Substitutions in a nanobody against an aphid SUMO-like domain

The target is the Rad60/SUMO-like domain-containing protein of Aphis gossypii: MTEDKGEDATEYMNLKILGHDNSVTPFKIKKHALLIKCLKTYFKIIGLDRVSVIFSFDGHRIIKTDTPSSLEMKEGDVIEVFLRQIGG

The starting nanobody, numbered sequentially along its chain, is: QVQLQESGGGLVQAGGSLRLSCAVSGSISNILAIGWYRQAPGKQREFVASIRSGGRTFYRDSVKGRFTISRDNAKNTVYLQMNSLKPEDTAVYYCNADVSVGADSFNSEEYWGQGTQVTVSS

Computed backbone of the complex, before any changes:
């Protein structure tokens, strides 16, 4: 996800999602905002059905309370996507 | 269901120390993380520290080096050791658990304790 044009975005971080298909999606998020909201939007956009998803940072599953700040993330850090098929 | 009970808050002079405890009971096998958050009057609740089921810990920058989160599995209790306390640390401290209800990242539930007051005088 490229940067939006908001120029007042102090405290924003630029992060990347490494998709299950090895695509890289940049996105911008405030450092105290919940990651799961942005990741839910990402999952909806990729349009896969009958799968479950784990988002991981540094080997740890991202949970509902995680923010870039609470995971001690740095500019340019990467969130990995792992999928598991849950139906036929 | 998970129940959380905080204790250990109180009044302390700047530079002093306190240890908060979060006793955890109920269905504890599915806990993904236990953490501490704090809220000062008129401010939003903010992250302080967390410990993951595998033992990895995370800290808010302003408390790194001063606060230590740890777990005693025999007592099902998570501790927050707070050293070198500053007036800015004054807040109600809440324990939080994130509990898995499914395999994917979207299927979890949050549980919160009632909070314990920490007051640091200058």
């Amino acid at each position: 996800m490229t940067e939006d044009k908001g120029e007042d975005a102090t405290e924003y971080m630029n992060l990347k999602i490494l998709g299950h298909d090895n695509s890289v999606t940049p996105f911008k998020i405030k450092k105290h905002a919940l990651l799961i909201k942005c990741l839910k939007t990402y999952f909806k956009i990729i349009g896969l059905d009958r799968v479950s998803v784990i988002f991981s940072f540094d080997g740890h599953r991202i949970i509902k309370t995680d923010t870039p700040s609470s995971l001690e993330m740095k500019e340019g850090d990467v969130i990995e996507v792992f999928l598991r098929q849950i139906g036929g | 269901q998970v129940q959380l009970q905080e204790s250990g808050g109180g009044l302390v002079q700047a530079g002093g120390s306190l240890r908060l405890s979060c006793a955890v009971s109920g269905s504890i096998s599915n806990i993904l993380a236990i953490g501490w958050y704090r809220q000062a009057p008129g401010k939003q609740r903010e992250f302080v520290a967390s410990i993951r089921s595998g033992g990895r810990t995370f800290y808010r920058d302003s408390v790194k080096g001063r606060f230590t989160i740890s777990r005693d599995n025999a007592k099902n209790t998570v501790y927050l050791q707070m050293n070198s306390l500053k007036p800015e640390d004054t807040a109600v401290y809440y324990c939080n658990a994130d509990v898995s209800v499914g395999a994917d990242s979207f299927n979890s539930e949050e549980y919160w304790g009632q909070g314990t007051q920490v007051t640091v005088s200058s």

All structures and effects described here are computed predictions, not experimental measurements.

The first step is L32N. Carrying it, the binder is predicted to attach much more firmly, and the variant becomes the parent sequence. In CDR1, leucine lies against target R61 and I63, which asparagine only grazes. Binder A33 now reaches I63, binder Y37 rests on target T65, and the F106 backbone hydrogen-bonds to target K64, while the G102 and D104 backbones release R61. The smaller, polar side chain may let its neighbours settle closer.

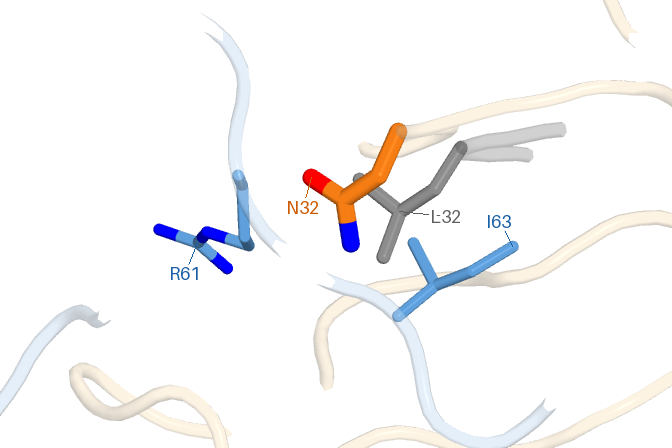
L32N beside target R61 and I63, with the old side chain gray, the new one orange and target residues blue. Throughout, dashed lines are the polar contacts of just the one model drawn; the description keeps to bonds found in a majority of the models.

The F58E+S100A+S105V variant is predicted to bind far worse and is discarded. No reliable complex emerges, so we reason from the parent. F58 in CDR2 covers target L71 and E72, where glutamate could be repelled. In CDR3, S100 hydrogen-bonds to target R61 and S105 to the backbone of target F55. Alanine and valine lack the hydroxyl for such bonds.

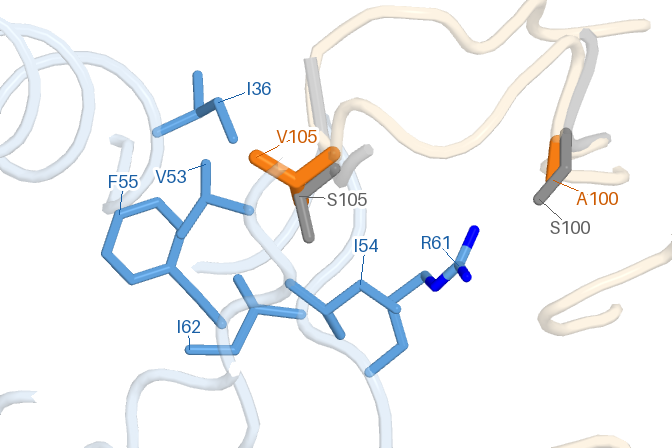
S105V and S100A laid onto the parent pose, with target I36, V53, I54, F55, R61 and I62.

My prediction is that F58I+Y59D+F106W greatly weakens binding, and the parent stays. The variant finds no convincing placement. F106 in CDR3 normally sits among target I36, L39, K40, F43, V53 and F55, a largely hydrophobic pocket that tryptophan may overfill. But isoleucine also removes the ring at 58, and aspartate at 59 brings negative charge near target E72.

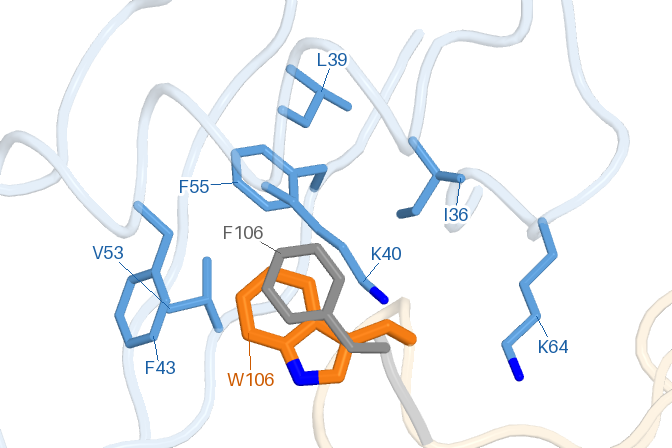
F106W among target I36, L39, K40, F43, V53, F55 and K64.

The predicted effect of R56G+S100D is stronger binding, and both substitutions enter the parent sequence. Glycine in CDR2 gives up the arginine's salt bridge to target D58 and most of its contact with target H60, which binder F58 now touches. D100 replaces a hydrogen bond to target R61 with salt bridges to R61 and R84, and the binder's A103 backbone also bonds to R84. An acid suits these arginines, though its contribution is not isolated.

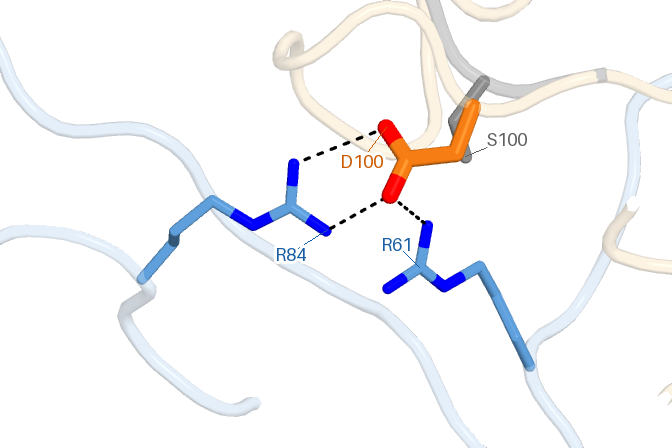
S100D with target R61 and R84.

With G54A, predicted binding stays about where it is, and we keep glycine. This CDR2 position has no steady contact in the parent, and the added methyl merely brushes target G59 and H60, apparently too lightly to matter.

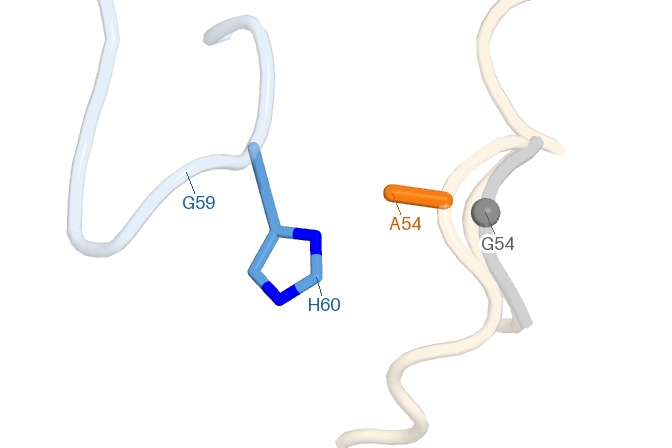
G54A near target G59 and H60.

For modelled binding, N32P+Y59F+S108T is strongly detrimental, so none is kept. The complex cannot be modelled with confidence. In the parent, N32 leans on target R61, while the backbones of Y59 and S108 bond to target E72 and K64, respectively. Proline may distort CDR1, or branched threonine may crowd CDR3, but we cannot tell which substitution is responsible.

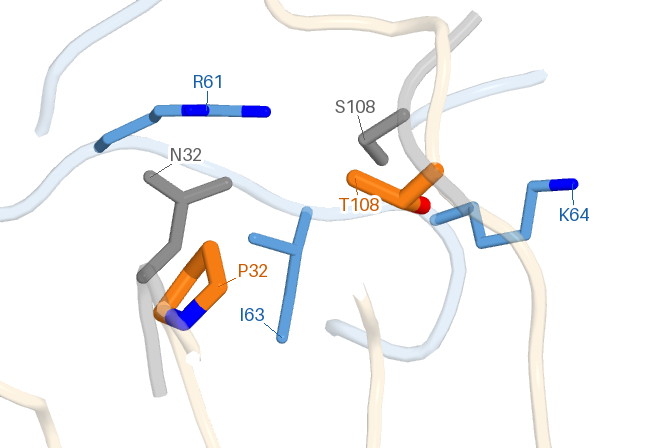
N32P and S108T with target R61, I63 and K64.

Carrying Y59V+A103V+S108D, the binder is expected to attach more firmly, and this becomes the parent sequence. The valines preserve the backbone hydrogen bonds from 59 to target E72 and from 103 to target R84. D108 keeps its backbone bond to target K64, now also rests against that lysine, and adds a salt bridge to R61. Binder R52 gains contact with target I63, and S105 with target F55. The extra charge pairing is a plausible cause, although the valines may contribute.

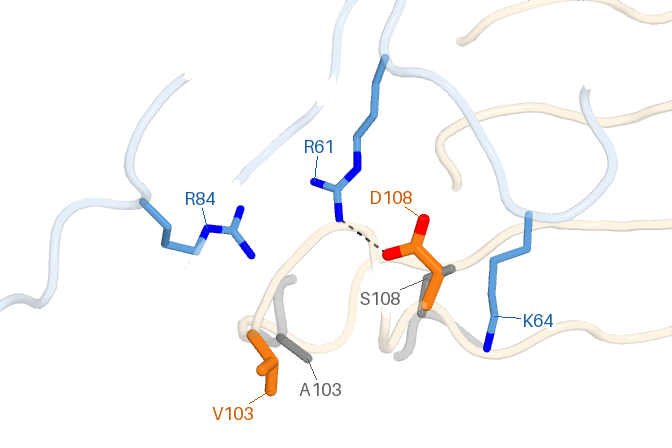
S108D and A103V with target R61, K64 and R84.

The N32F+V59Y variant is predicted to bind much worse and is set aside. Phenylalanine still touches target R61, and tyrosine keeps the backbone bond to target E72. The losses lie in CDR3, where S105 no longer rests on target F55, nor D108 on target K64. A bulky residue at 32 may shift the neighbouring loop, but the contacts explain the size of the drop poorly.

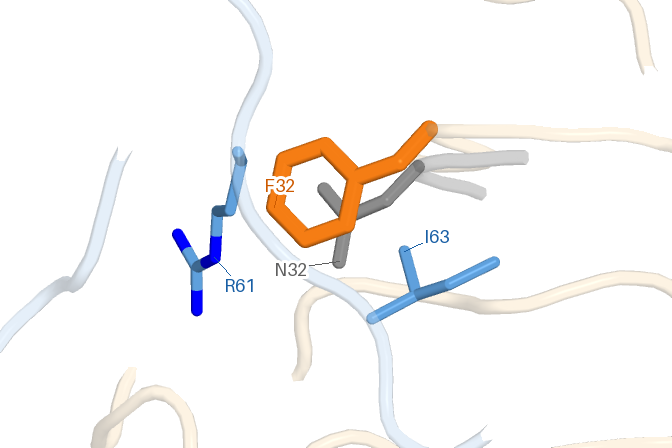
N32F beside target R61 and I63.

My expectation is that R52I+D104N sharply weakens binding, leaving the parent in place. No dependable pose is found. R52 in CDR2 normally lies along target H60 and I63, hydrogen-bonds to the R61 backbone and forms a salt bridge with D66. Isoleucine can supply neither polar interaction. D104N, next to target S52 and V53, keeps the shape but removes another charge.

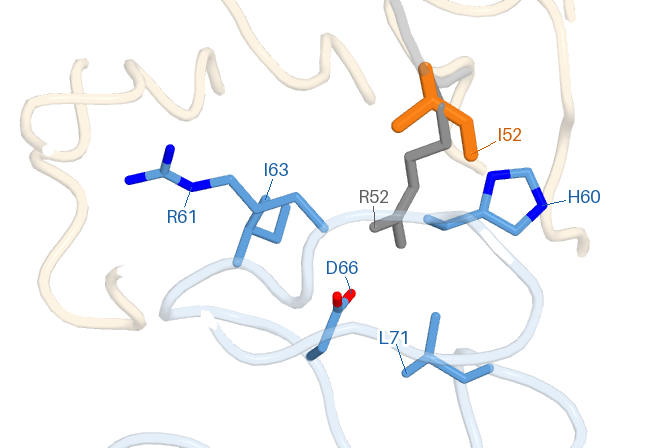
R52I laid onto the parent pose, with target H60, R61, I63, D66 and L71.

The computed effect of V103A+D104P+S105R is much weaker binding, and we drop all three. A103 loses the backbone bond to target R84, and P104 only skims target S52 and I86. S105 had bonded to the backbone of target strand residues V53 and F55, whereas arginine lies against target F43 and D49, its backbone bonding to S52. Binder R52 and F106 also lose contacts. Arginine's length, proline's rigidity, or both probably pull CDR3 off the strand.

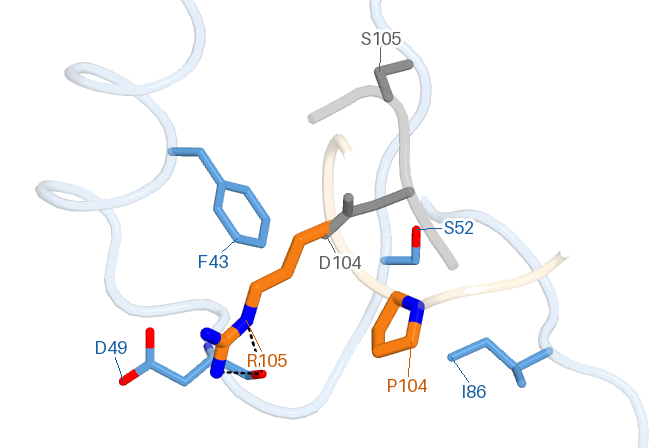
S105R and D104P, with the parent binder laid onto the new pose, near target F43, D49, S52 and I86.

With G102Y+F106L, predicted binding goes down, and the parent stands. Glycine grazes target R84, while tyrosine finds no steady partner. Leucine stays in the pocket, keeping target I36, K40 and F55 and adding F43, but losing L39 and V53. Binder S105 also loses its packing on F55. Leucine may fill the pocket less fully than phenylalanine, though losing a flexible glycine could matter too.

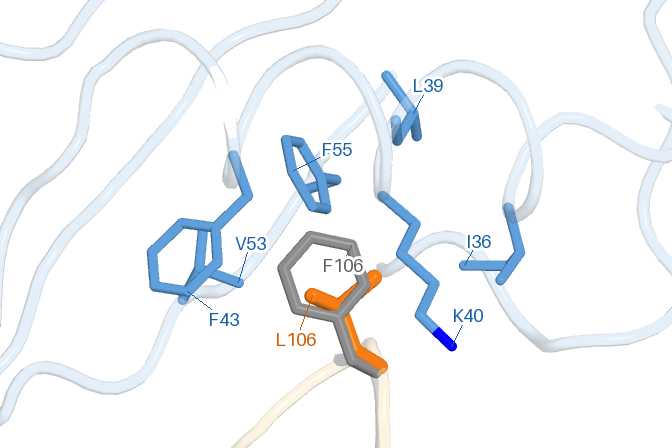
F106L among target I36, L39, K40, F43, V53 and F55.

For predicted binding, D98Y+D108T is very detrimental and is not retained. The variant has no trustworthy pose. D98 in CDR3 normally touches target I63 and hydrogen-bonds to the backbone of target K64, where tyrosine may be too large. Threonine at 108 cannot form the salt bridge to target R61.

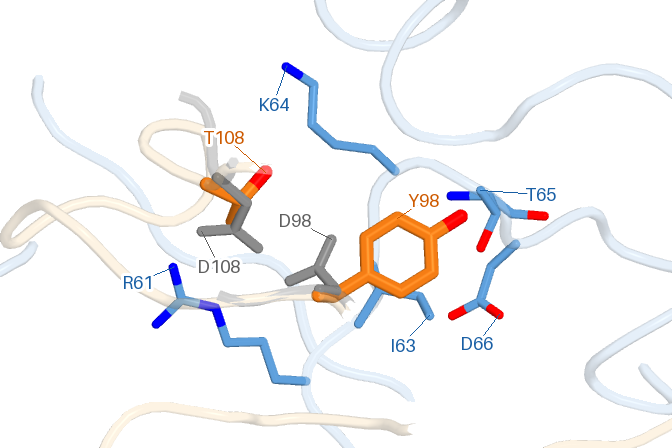
D98Y and D108T laid onto the parent pose, with target R61, I63, K64, T65 and D66.

Carrying G56R+D100S, the binder is predicted to attach far less firmly, so G56 and D100 remain. Arginine regains contact with target H60, but binder R52 loses it. Serine gives up the salt bridges to target R61 and R84, and new contacts from V103 and D104 apparently do not compensate. This reversal supports the earlier pair of substitutions without separating them.

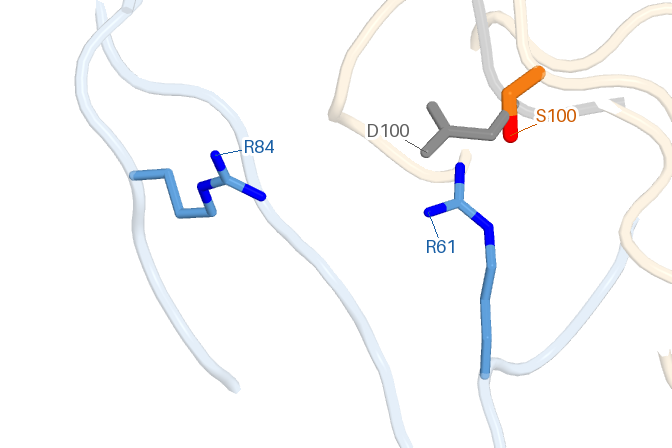
D100S with target R61 and R84.

The N32L+V59Y+V103A variant is expected to bind worse, and the parent is unchanged. Leucine again covers target R61 and I63, and the backbone bonds from 59 and 103 survive. However, binder R52 loses I63, D104 loses target V53, and S105 stops packing on target F55. As in the first step, leucine's own contacts seem to come at other residues' expense, although the other reversions may share the cost.

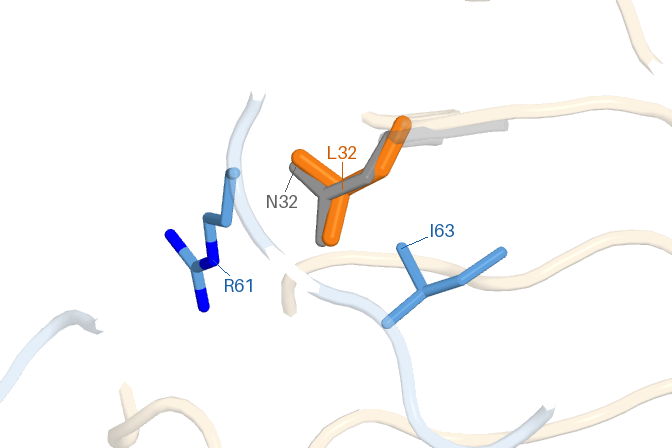
N32L beside target R61 and I63.

My prediction is that D100S+V103R+D108S greatly weakens binding, and we pass over it. The serines keep hydrogen bonds, S100 to target R61 and S108 through its backbone to target K64, but the aspartates' salt bridges vanish. R103 loses the backbone bond to target R84 and only brushes its surroundings. Removing acids and adding a base probably mismatches this positive surface.

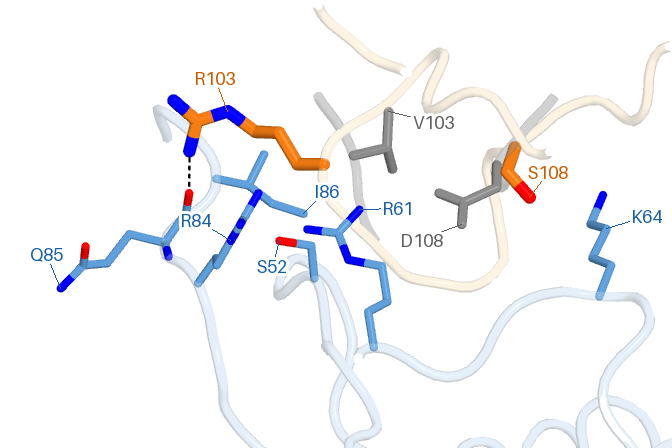
V103R and D108S with target S52, R61, K64, R84, Q85 and I86.

The expected effect of D108W is far weaker binding, so aspartate stays. Tryptophan lies against target K40 and K64 and keeps the backbone bond, but the salt bridge to target R61 disappears. Binder N32 and D100 also stop packing on R61. This single substitution suggests that the acid at 108 helps organize contacts around that arginine, a role that bulk cannot fill.

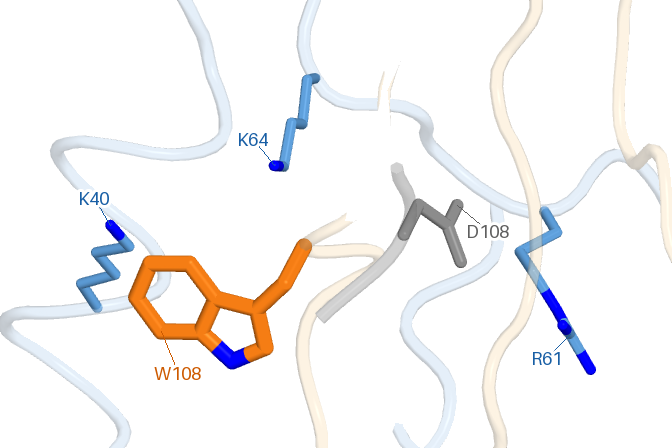
D108W with target K40, R61 and K64.

With N32L+R52S+D104W, computed binding falls steeply, and nothing is carried forward. No credible complex is obtained. Leucine at 32 is already disfavored, serine at 52 is uncharged and probably too short to reach target D66, and tryptophan may crowd the place D104 occupies beside target S52 and V53.

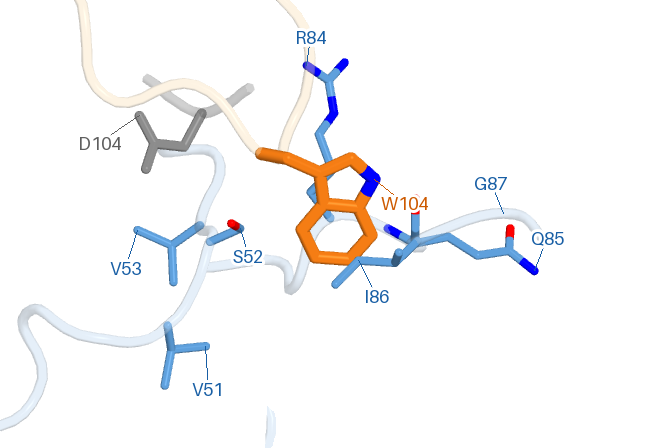
D104W laid onto the parent pose, with target V51, S52, V53, R84, Q85, I86 and G87.

For modelled binding, D98L+G102A+D108L is severely detrimental, and the parent is retained. Its placement is unresolved. Leucines cannot reproduce the side-chain bond from D98 to the backbone of target K64 or the salt bridge from D108 to target R61. Alanine may also stiffen CDR3 near target R84.

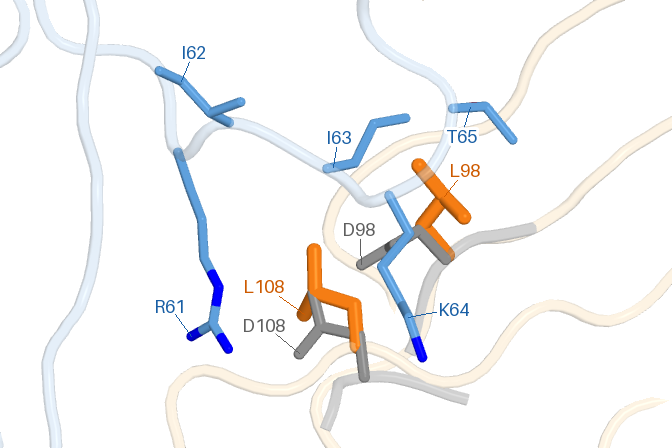
D108L and D98L laid onto the parent pose, with target R61, I62, I63, K64 and T65.

Carrying R52A+S105W, the binder is predicted to attach much less firmly, and the variant is dropped. Again there is no reliable pose. Alanine removes the side chain that spans target H60, R61, I63 and D66, while tryptophan probably cannot fit where serine tucks against target V53 and F55.

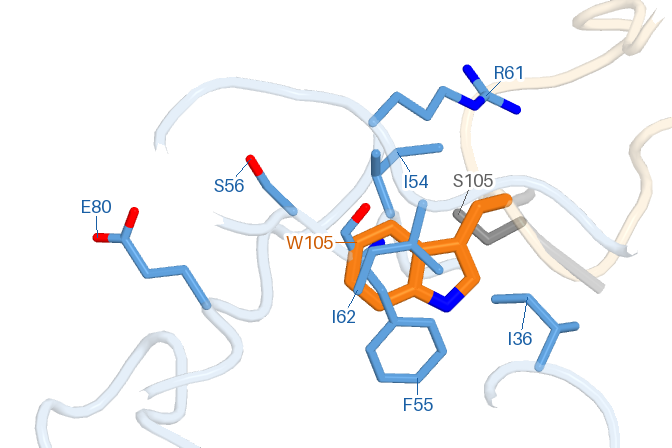
S105W laid onto the parent pose, with target I36, I54, F55, S56, R61, I62 and E80.

The best design carries L32N+R56G+Y59V+S100D+A103V+S108D. It has a confidently modelled interface and is predicted to bind far better than the start. Its sequence is: QVQLQESGGGLVQAGGSLRLSCAVSGSISNINAIGWYRQAPGKQREFVASIRSGGGTFVRDSVKGRFTISRDNAKNTVYLQMNSLKPEDTAVYYCNADVDVGVDSFNDEEYWGQGTQVTVSS

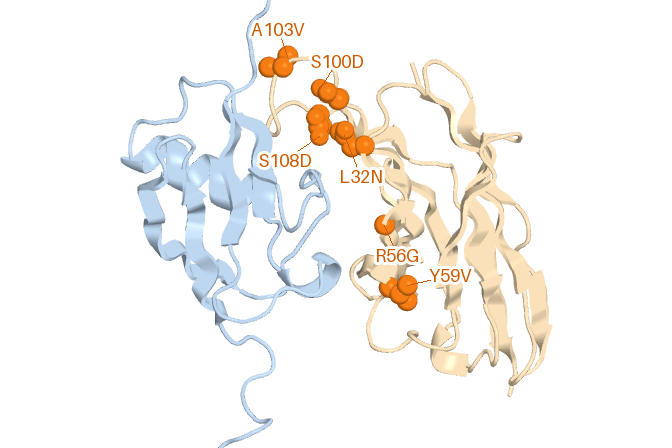
The final complex, with the target pale blue, the binder pale orange and side chains that differ from the start as orange spheres.

The predictions favor a binder that meets this target's basic surface with acids: D100 for target R61 and R84, and D108 for R61, beside target K64. They also favor small, polar N32 next to R61. Single substitutions support the choices at 32 and 108, while G56, V59, D100 and V103 are supported only in combinations.

The inherited contacts appear worth preserving, though that evidence also comes from combined substitutions. Phenylalanine at 106 fills the pocket around target I36, L39 and F55, and compact S105 bonds to the target strand at V53 and F55, with D104 alongside. Long, basic R52 reaches target D66, D98 bonds to the backbone of target K64, and aromatic F58 covers target H60, L71 and E72. The predictions argue against large hydrophobic residues at 32, bulk at 104, 105 or 108, shortening R52, and stripping acids from CDR3.